# Fitting a nanobody to the C-terminal domain of CapF

A protein surface built from β-strands poses an awkward chemical problem. Aromatic rings, small hydroxyl groups and charged side chains lie close together, and a binder has to cover the greasy parts without stranding the polar ones. The site here was such a surface, on a Bacteroidota protein containing the C-terminal domain of the capsular polysaccharide assembling protein CapF. All structures and binding changes below were computed, and none was measured.

Target sequence: MKITPLDSFSRDDRGYISEYTHERTGQHLIVFSKAGAVRGGHYHKGLSPSKDPEITILLSGTCTFTWRLAGELDSQSAQVVAPARVEVPPGVWHALYADTDTSFIEMNSLDEHVADTFYEE

Starting nanobody: QVQLVESGGGLVQAGGSLRLSCAASGSISNLLMMGWYRQAPGKQRELVATINPFGTIYYADSVKGRFTISRDNAKNTVYLQMNSLKPEDTAVYYCRHVLVGRGGVYDYWGQGTQVTVSS

Predicted structure:
């Protein structure tokens, strides 16, 4: 589980400009969540290359990310402020609470996501 | 299992104040958020205020500067102090908690408490 803030090249009263590295081709998800929304509550097995790791670019807003390390019952949490890159390894259960309205790109297609998404019993 | 019980609603004149309380019973561990929503007749339920485990607070624009969310971890209670109340604040107010436990994410809602603001 890796959270990396992205540098801003410009910041003024209009906002900022940041870059992220394009690492994967094909379709990516664009996800908008209203403040209060919960996403995830699942894990991936790495059956799709795009889930080893899952790569998410938080474009706007703030969210609380929570995850469980392999073999642990207790979860860890971190606040993620846009713009940021989030990497989730296979076998890591994770959930995401939108502290504000948020937008993110996830570097996988919907089909790749559905085919490699698993829930605890 | 978590149960949420709201209290503190009622009838108040415009410009008045109320303090809502939400007491949580059961095991409260691995909290993602707690907060308040409201629903007026004929409208969709809307977020009012939330607080996360890091102390980050969010307010809807319509209530900023008038409402204050707070918590008492010893009592497992979250509060909404509502000042300078307007007729537009009339709604059923719902407490929400989102927790992480075995088997996933658990989303709990209270039954709601009526707030009526008269002119």
């Amino acid at each position: 589980m890796k959270i990396t803030p992205l540098d801003s090249f410009s910041r003024d009263d209009r906002g900022y400009i940041s870059e992220y590295t394009h690492e994967r081709t094909g379709q990516h998800l664009i996800v908008f969540s209203k403040a209060g929304a919960v996403r995830g509550g699942h894990y991936h097995k790495g059956l799709s290359p795009s889930k080893d790791p899952e790569i998410t670019i938080l474009l706007s807003g703030t969210c609380t990310f929570t995850w469980r390390l392999a073999g642990e019952l207790d979860s860890q949490s971190a606040q993620v402020v846009a713009p940021a890159r989030v990497e989730v390894p296979p076998g890591v259960w994770h959930a995401l609470y939108a502290d504000t309205d948020t937008s993110f790109i996830e570097m996988n297609s919907l089909d790749e996501h559905v085919a490699d998404t698993f829930y605890e019993e | 299992q978590v149960q949420l019980v709201e209290s503190g609603g009622g009838l108040v004149q415009a410009g008045g104040s109320l303090r809502l309380s939400c007491a949580a019973s059961g095991s409260i561990s691995n909290l993602l958020m707690m907060g308040w929503y409201r629903q007026a007749p004929g409208k969709q339920r809307e977020l009012v205020a939330t607080i996360n485990p890091f102390g980050t607070i969010y307010y809807a624009d319509s209530v900023k500067g008038r409402f204050t969310i707070s918590r008492d971890n010893a009592k497992n209670t979250v509060y909404l102090q509502m000042n300078s109340l307007k007729p537009e604040d009339t709604a059923v107010y719902y407490c929400r908690h989102v927790l992480v436990g075995r088997g996933g994410v658990y989303d709990y809602w209270g039954q709601g408490t009526q707030v009526t603001v008269s002119s």

Numbering runs sequentially along each chain rather than following an antibody scheme. Mutated residues always belong to the nanobody, whose three binding loops are CDR1, CDR2 and CDR3.

## Step 1: Asn30→Asp/Phe54→Pro/Val105→Ile

Asn30 in CDR1 grazed the target's Ser75. Phe54 in CDR2 lay against its Thr64, Ser77, Ala78 and Gln79, and Val105 in CDR3 against its Val38 and Trp93.

The outcome was a large predicted loss of binding. No reliable complex emerged, so the starting design stayed. Proline removes a broad ring and restricts the backbone, making it a plausible but unproven cause.

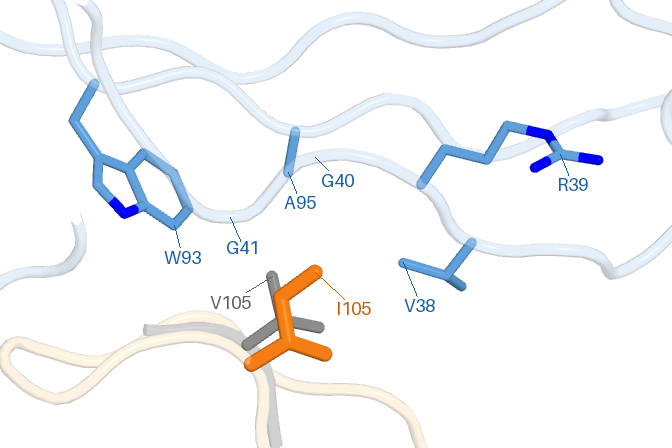
Val105→Ile near the target's Val38 and Trp93, with the old side chain gray, the new one orange and target residues blue. Only one of the repeated predictions is pictured each time, with dashes for its possible hydrogen bonds; some don't hold up in repeat predictions, and the text doesn't count them.

## Step 2: Thr50→Ile/Phe54→Arg/Gly104→Arg

Thr50 in CDR2 hydrogen-bonded to the target's Tyr97, and Phe54 sat as before. Gly104 in CDR3 brushed the target's Arg68, Trp93 and Glu120.

This form was predicted to perform far worse than the starting design, and its placement was uncertain. Losing a hydroxyl, losing a ring or crowding the glycine's position could each have contributed.

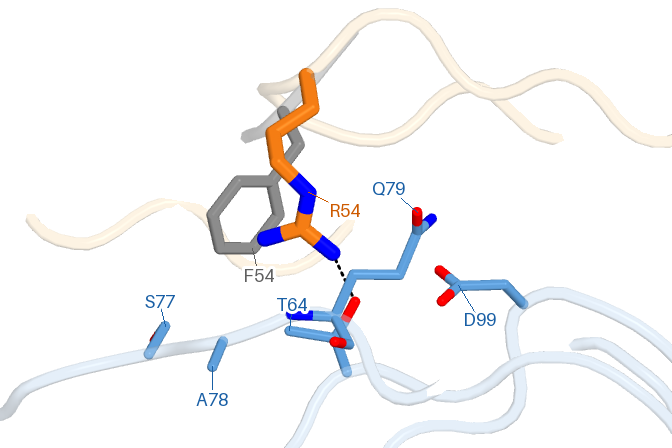
Phe54→Arg beside the target's Thr64, Ser77 and Gln79.

## Step 3: Arg102→Leu

Arg102 in CDR3 rested on the target's Leu73.

The computed outcome was positive for binding, and this became the best design so far. Leu102 kept that contact and also reached the target's Gly71. While the position faced a leucine, a nonpolar partner probably suited it.

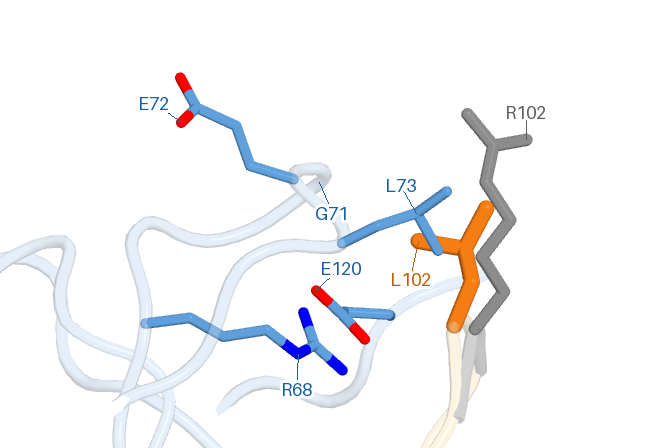
Arg102→Leu near the target's Gly71 and Leu73.

## Step 4: Leu32→Pro/Gly101→Ile/Leu102→Ile

Leu32 in CDR1 touched the target's Thr64, Thr66 and Tyr97. Gly101's backbone hydrogen-bonded to the target's Arg68, and Leu102 met its Gly71 and Leu73.

The variant seemed, by prediction, to bind less strongly than the best design so far, and was dropped. Pro32 and Ile101 had no lasting contacts, Ile102 kept only Leu73, and the nanobody's Thr50 lost its bond to Tyr97. Small gains elsewhere apparently did not compensate.

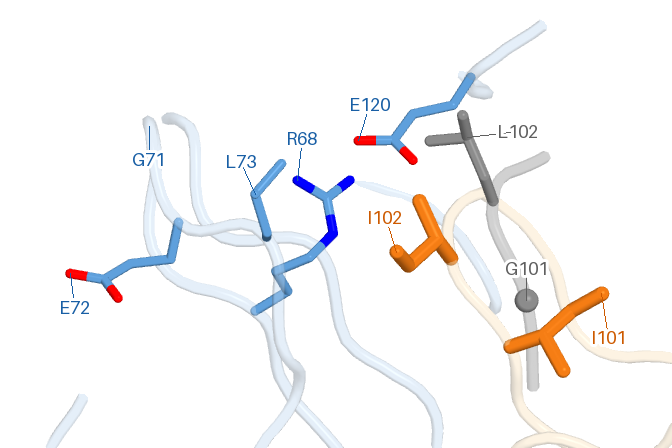
Leu102→Ile and Gly101→Ile near the target's Arg68, Gly71 and Leu73.

## Step 5: Val98→Gln/Gly103→Thr/Gly104→Leu

In CDR3, Val98 skimmed the target's Val38, Gly103's backbone bonded to its Glu120, and Gly104 lightly met its Arg68, Trp93 and Glu120.

The result was a large predicted loss, with no dependable docking, and the mutations were discarded. Glycines permit tight turns, so replacing two may have distorted the loop.

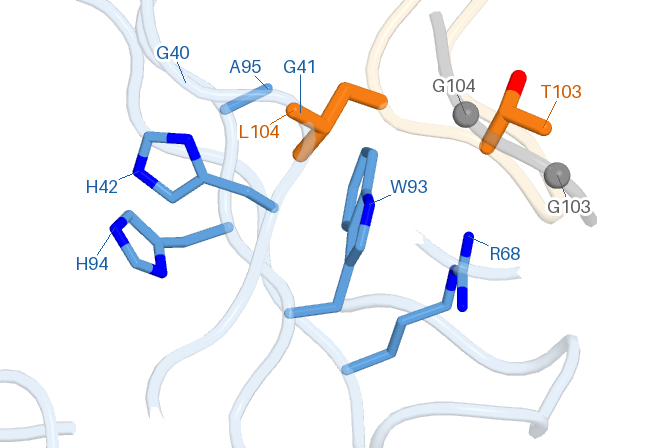
Gly104→Leu and Gly103→Thr, laid onto the earlier design's pose, near the target's Gly41, Arg68 and Trp93.

## Step 6: Asn30→Asp

Asn30 made only glancing contact with the target's Leu73 and Ser75.

This form was predicted to outperform the best design so far and was kept. Asp30 had no persistent target contact, and the bond from the nanobody's Thr50 to the target's Tyr97 disappeared. The contacts do not explain the gain.

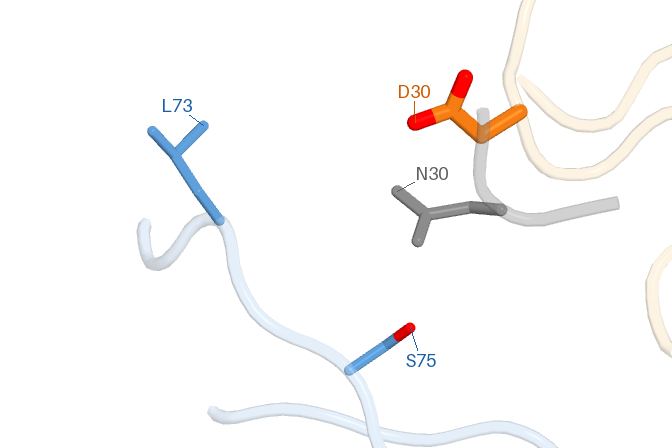
Asn30→Asp near the target's Leu73 and Ser75.

## Step 7: Met33→Gln/Thr56→Ile/Leu102→Arg

Met33 in CDR1 lay against the target's Gly36, Val38 and Tyr97, and Thr56 in CDR2 against its Asp99. Leu102 by now faced the target's Glu120.

The computed effect on binding was positive, and all three were carried forward. Gln33 hydrogen-bonded to Gly36's backbone while still touching Tyr97, and Ile56 stayed on Asp99. The restored Arg102 lay against Glu120, with their backbones hydrogen-bonded. An acidic neighbor may favor arginine where Leu73 had favored leucine, though no mutation can take sole credit.

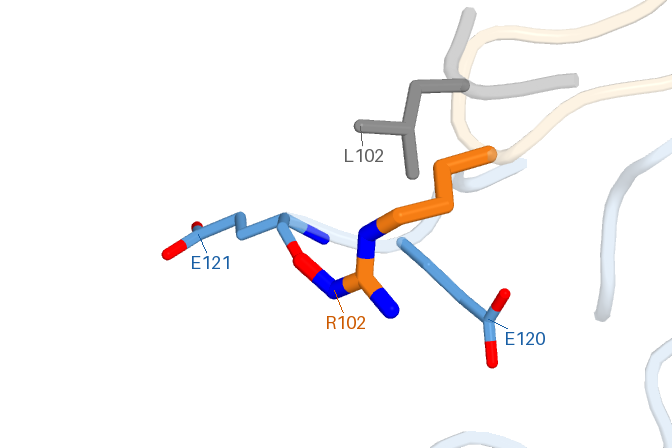
Leu102→Arg beside the target's Glu120 and Glu121.

## Step 8: Leu31→Gln/Val105→Ile/Tyr106→Arg

Leu31 in CDR1 touched the target's Trp93, and Val105 its Val38 and Arg39. Tyr106 in CDR3 had no regular partner on the target.

The variant was predicted to bind more strongly and became the best design so far. Gln31 hydrogen-bonded to the target's Thr66, Ser75 and Tyr97, while Ile105 extended to its Gly40. Arg106 remained unengaged, and the nanobody's Gly101 gained a backbone bond to Trp93. An amide both donates and accepts hydrogen bonds, which plausibly suited those hydroxyls, but its effect was not isolated.

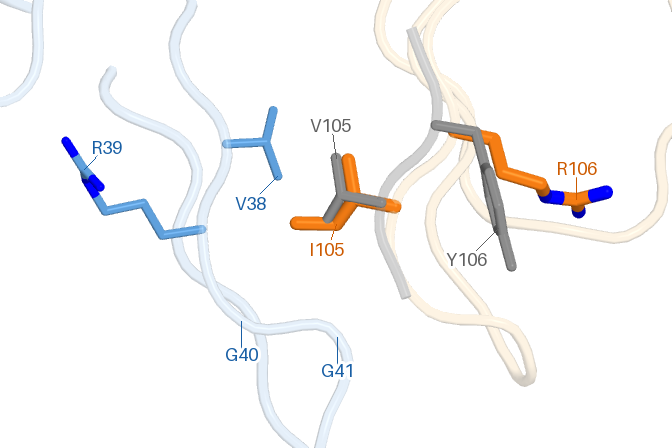
Val105→Ile and Tyr106→Arg near the target's Val38, Arg39 and Gly40.

## Step 9: Phe54→Lys/Tyr58→Asp/Val100→Pro

Phe54 now covered the target's Thr64, Thr66, Ser77 and Tyr97. Tyr58 in CDR2 met its Ala35, Asp99 and Thr100, and Val100 in CDR3 its Trp93 and Tyr97.

The outcome was a large computed loss, without a trustworthy binding mode, and nothing was kept. Two rings had gone, and Asp58 may also have been repelled by the target's Asp99.

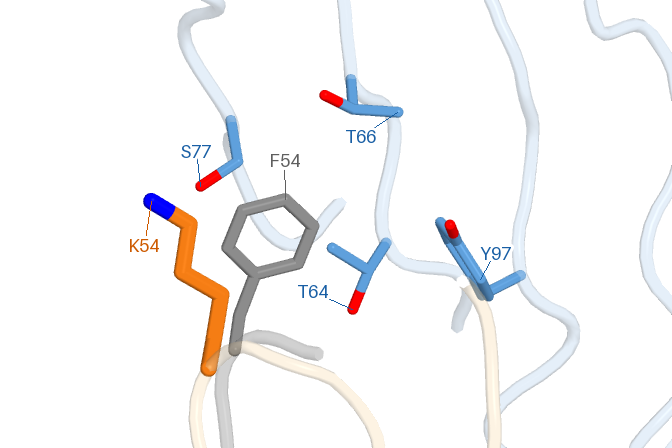
Phe54→Lys, laid onto the earlier design's pose, near the target's Thr64, Thr66, Ser77 and Tyr97.

## Step 10: Gln31→Phe/Gln33→Phe/Ile105→Ala

Gln31 bonded to the target's Thr66, Ser75 and Tyr97, and Gln33 to its Gly36 backbone. Ile105 spanned the target's Val38 to Gly40.

This form fared far worse in prediction than the best design so far and was set aside. Phe31 made no stable contact, Phe33 leaned on the target's Thr64 and Tyr97, and Ala105 scarcely reached Val38. The nanobody's Pro53 and Phe54 also left Tyr97. Phenyl rings cannot replace amide hydrogen bonds, which probably contributed.

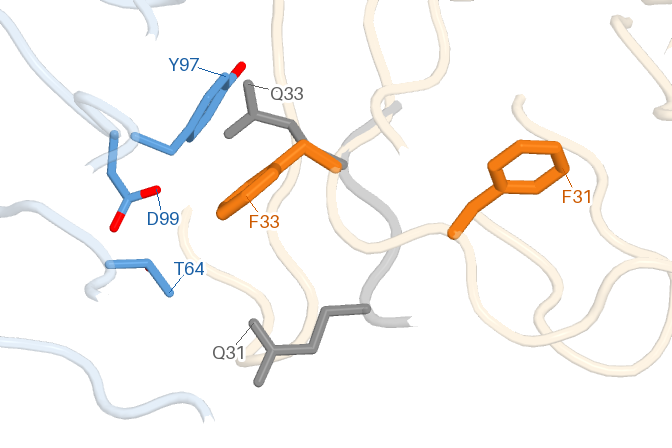
Gln31→Phe and Gln33→Phe near the target's Thr64, Tyr97 and Asp99, with the old binder laid onto the new pose.

## Step 11: Phe54→Asn

Phe54's ring lay across the target's Thr64, Thr66, Ser77 and Tyr97.

The computed outcome was strongly negative, so phenylalanine stayed. Asn54 only brushed Thr64 and Ser77, and the nanobody's Gln31 lost its bond to Thr66. A short polar side chain apparently could not cover this patch.

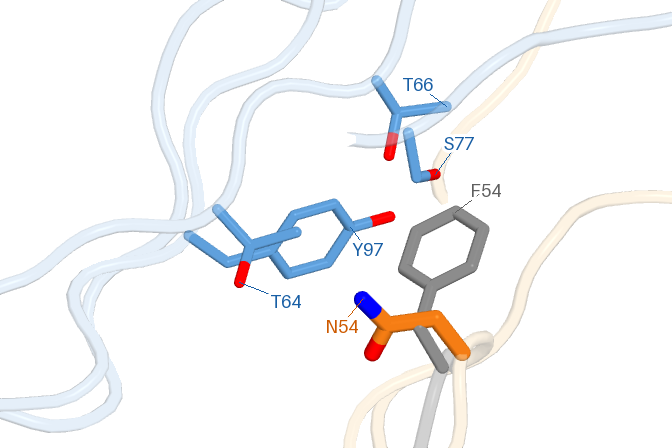
Phe54→Asn near the target's Thr64, Thr66, Ser77 and Tyr97.

## Step 12: Pro53→Ser

Pro53 in CDR2 sat against the target's Tyr97.

The variant was expected to bind far less strongly than the best design so far and was dropped. It could not be placed reliably. Proline may both stack on the tyrosine and hold the loop in shape for neighboring Phe54.

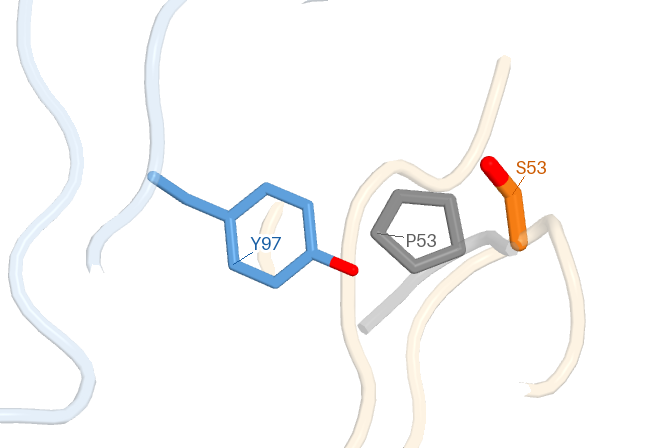
Pro53→Ser beside the target's Tyr97.

## Step 13: Tyr58→His

Tyr58 contacted the target's Ala35, Asp99 and Thr100.

The prediction was no real change in binding, and tyrosine was retained. His58 kept Ala35 and Asp99, lost Thr100 and hydrogen-bonded to Asp99's backbone. The new bond may have offset the smaller ring.

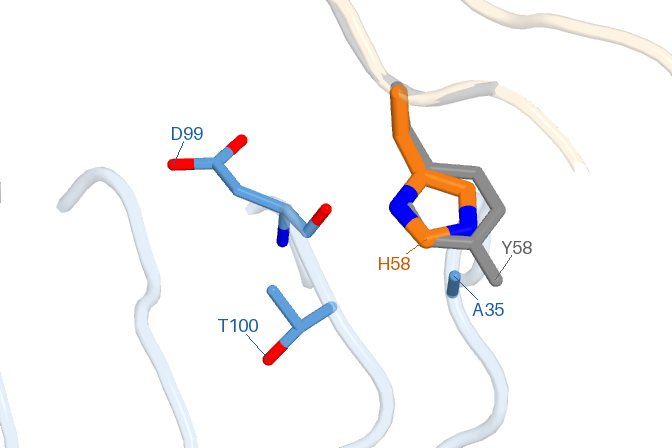
Tyr58→His near the target's Ala35, Asp99 and Thr100.

## Step 14: Phe54→Arg

Phe54 still rested on the target's Thr64, Thr66, Ser77 and Tyr97.

The arginine form was predicted to perform worse than the best design so far and was not kept. Arg54 touched Thr64 and hydrogen-bonded to Ser77, but missed Thr66 and Tyr97. The nanobody's Gln31 and Gly101 each lost a bond too. Length and polarity seemed an incomplete substitute for the ring.

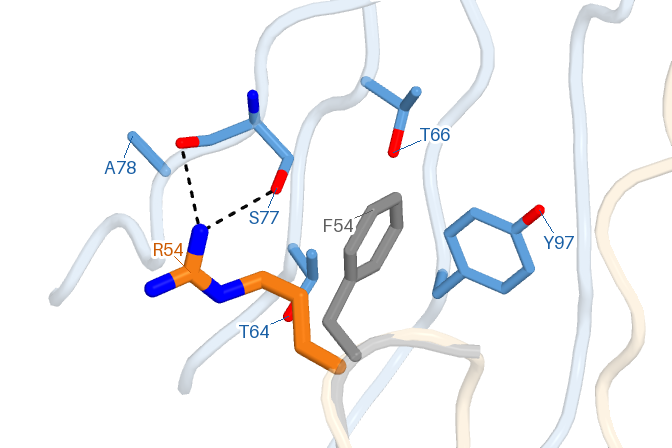
Phe54→Arg near the target's Thr64, Thr66, Ser77 and Tyr97.

## Step 15: Ile105→Thr

Ile105 ran along the target's Val38, Arg39 and Gly40.

The computed outcome was flat, and isoleucine stayed. Thr105 just grazed Val38 and Gly40, but the nanobody's Gly104 formed a backbone hydrogen bond with the target's Gly41, perhaps making up the difference.

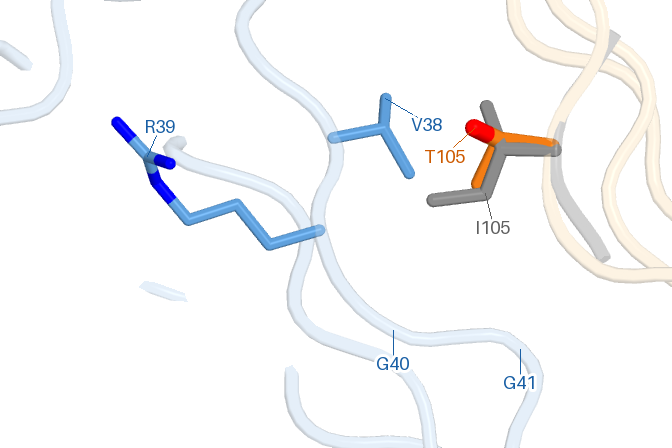
Ile105→Thr along the target's Val38, Arg39, Gly40 and Gly41.

## Step 16: Phe54→Leu

Phe54 bridged the target's Thr64, Thr66, Ser77 and Tyr97.

The variant seemed, in the model, to bind less strongly than the best design so far, and was dropped. Leu54 held Thr64 and Ser77 but, like asparagine and arginine, missed Thr66 and Tyr97. The nanobody's Gln31 also lost its bond to Ser75. Hydrophobicity alone appeared insufficient without the ring's breadth.

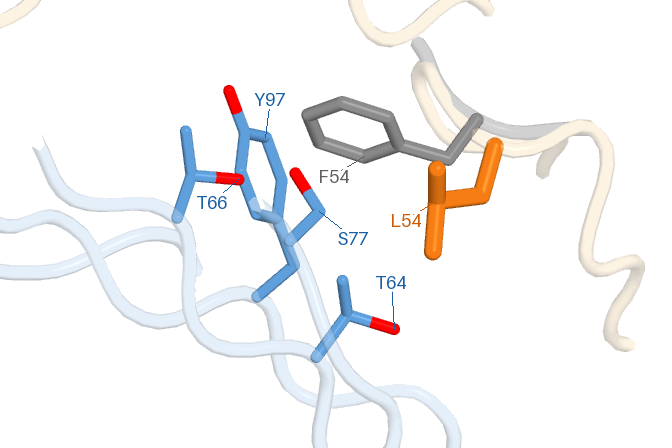
Phe54→Leu near the target's Thr64, Thr66, Ser77 and Tyr97.

## The resulting design

The overall best came from step 8 and differed from the start by Asn30→Asp/Leu31→Gln/Met33→Gln/Thr56→Ile/Val105→Ile/Tyr106→Arg. It was predicted to bind far better than the starting nanobody, with a confidently modelled interface.

Final sequence: QVQLVESGGGLVQAGGSLRLSCAASGSISDQLQMGWYRQAPGKQRELVATINPFGIIYYADSVKGRFTISRDNAKNTVYLQMNSLKPEDTAVYYCRHVLVGRGGIRDYWGQGTQVTVSS

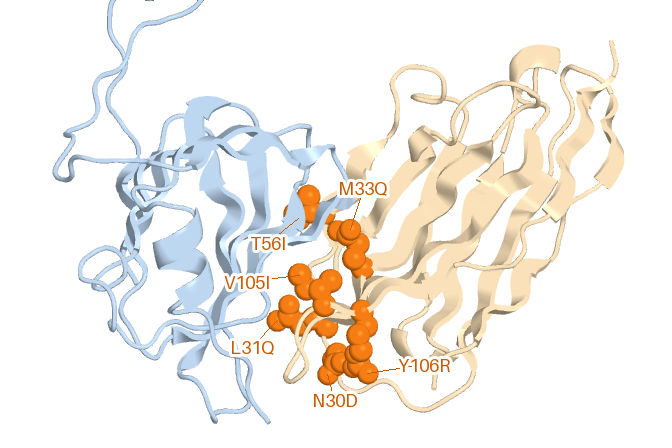
The whole final complex, with the target pale blue, the nanobody pale orange and side chains that differ from the start as orange spheres.

## What this target wants from a binder

The predictions favor a binder organized around the target's Tyr97. The clearest preferences are the nanobody's Pro53 against that ring and Phe54 spanning it and the nearby threonines and serine.

They also favor hydrogen-bonding side chains around this core: the nanobody's Gln31 for the target's Thr66, Ser75 and Tyr97, Gln33 for its Gly36 backbone, and Asn52 for its Thr64 and Asp99. That evidence is less direct, since the glutamines arrived with other mutations and Asn52 was never varied.

In CDR3, the preferred model sets valines 98 and 100 against the target's Val38 and Trp93 respectively, and Arg102 beside its acidic tail. Nanobody position 58 accepts tyrosine or histidine, and position 105 isoleucine or threonine. Asp30 is favored for reasons unknown.

The predictions argue against serine at nanobody position 53 and against asparagine, arginine or leucine at 54. More tentatively, they discourage phenylalanines at 31 and 33 and bulky replacements for the CDR3 glycines.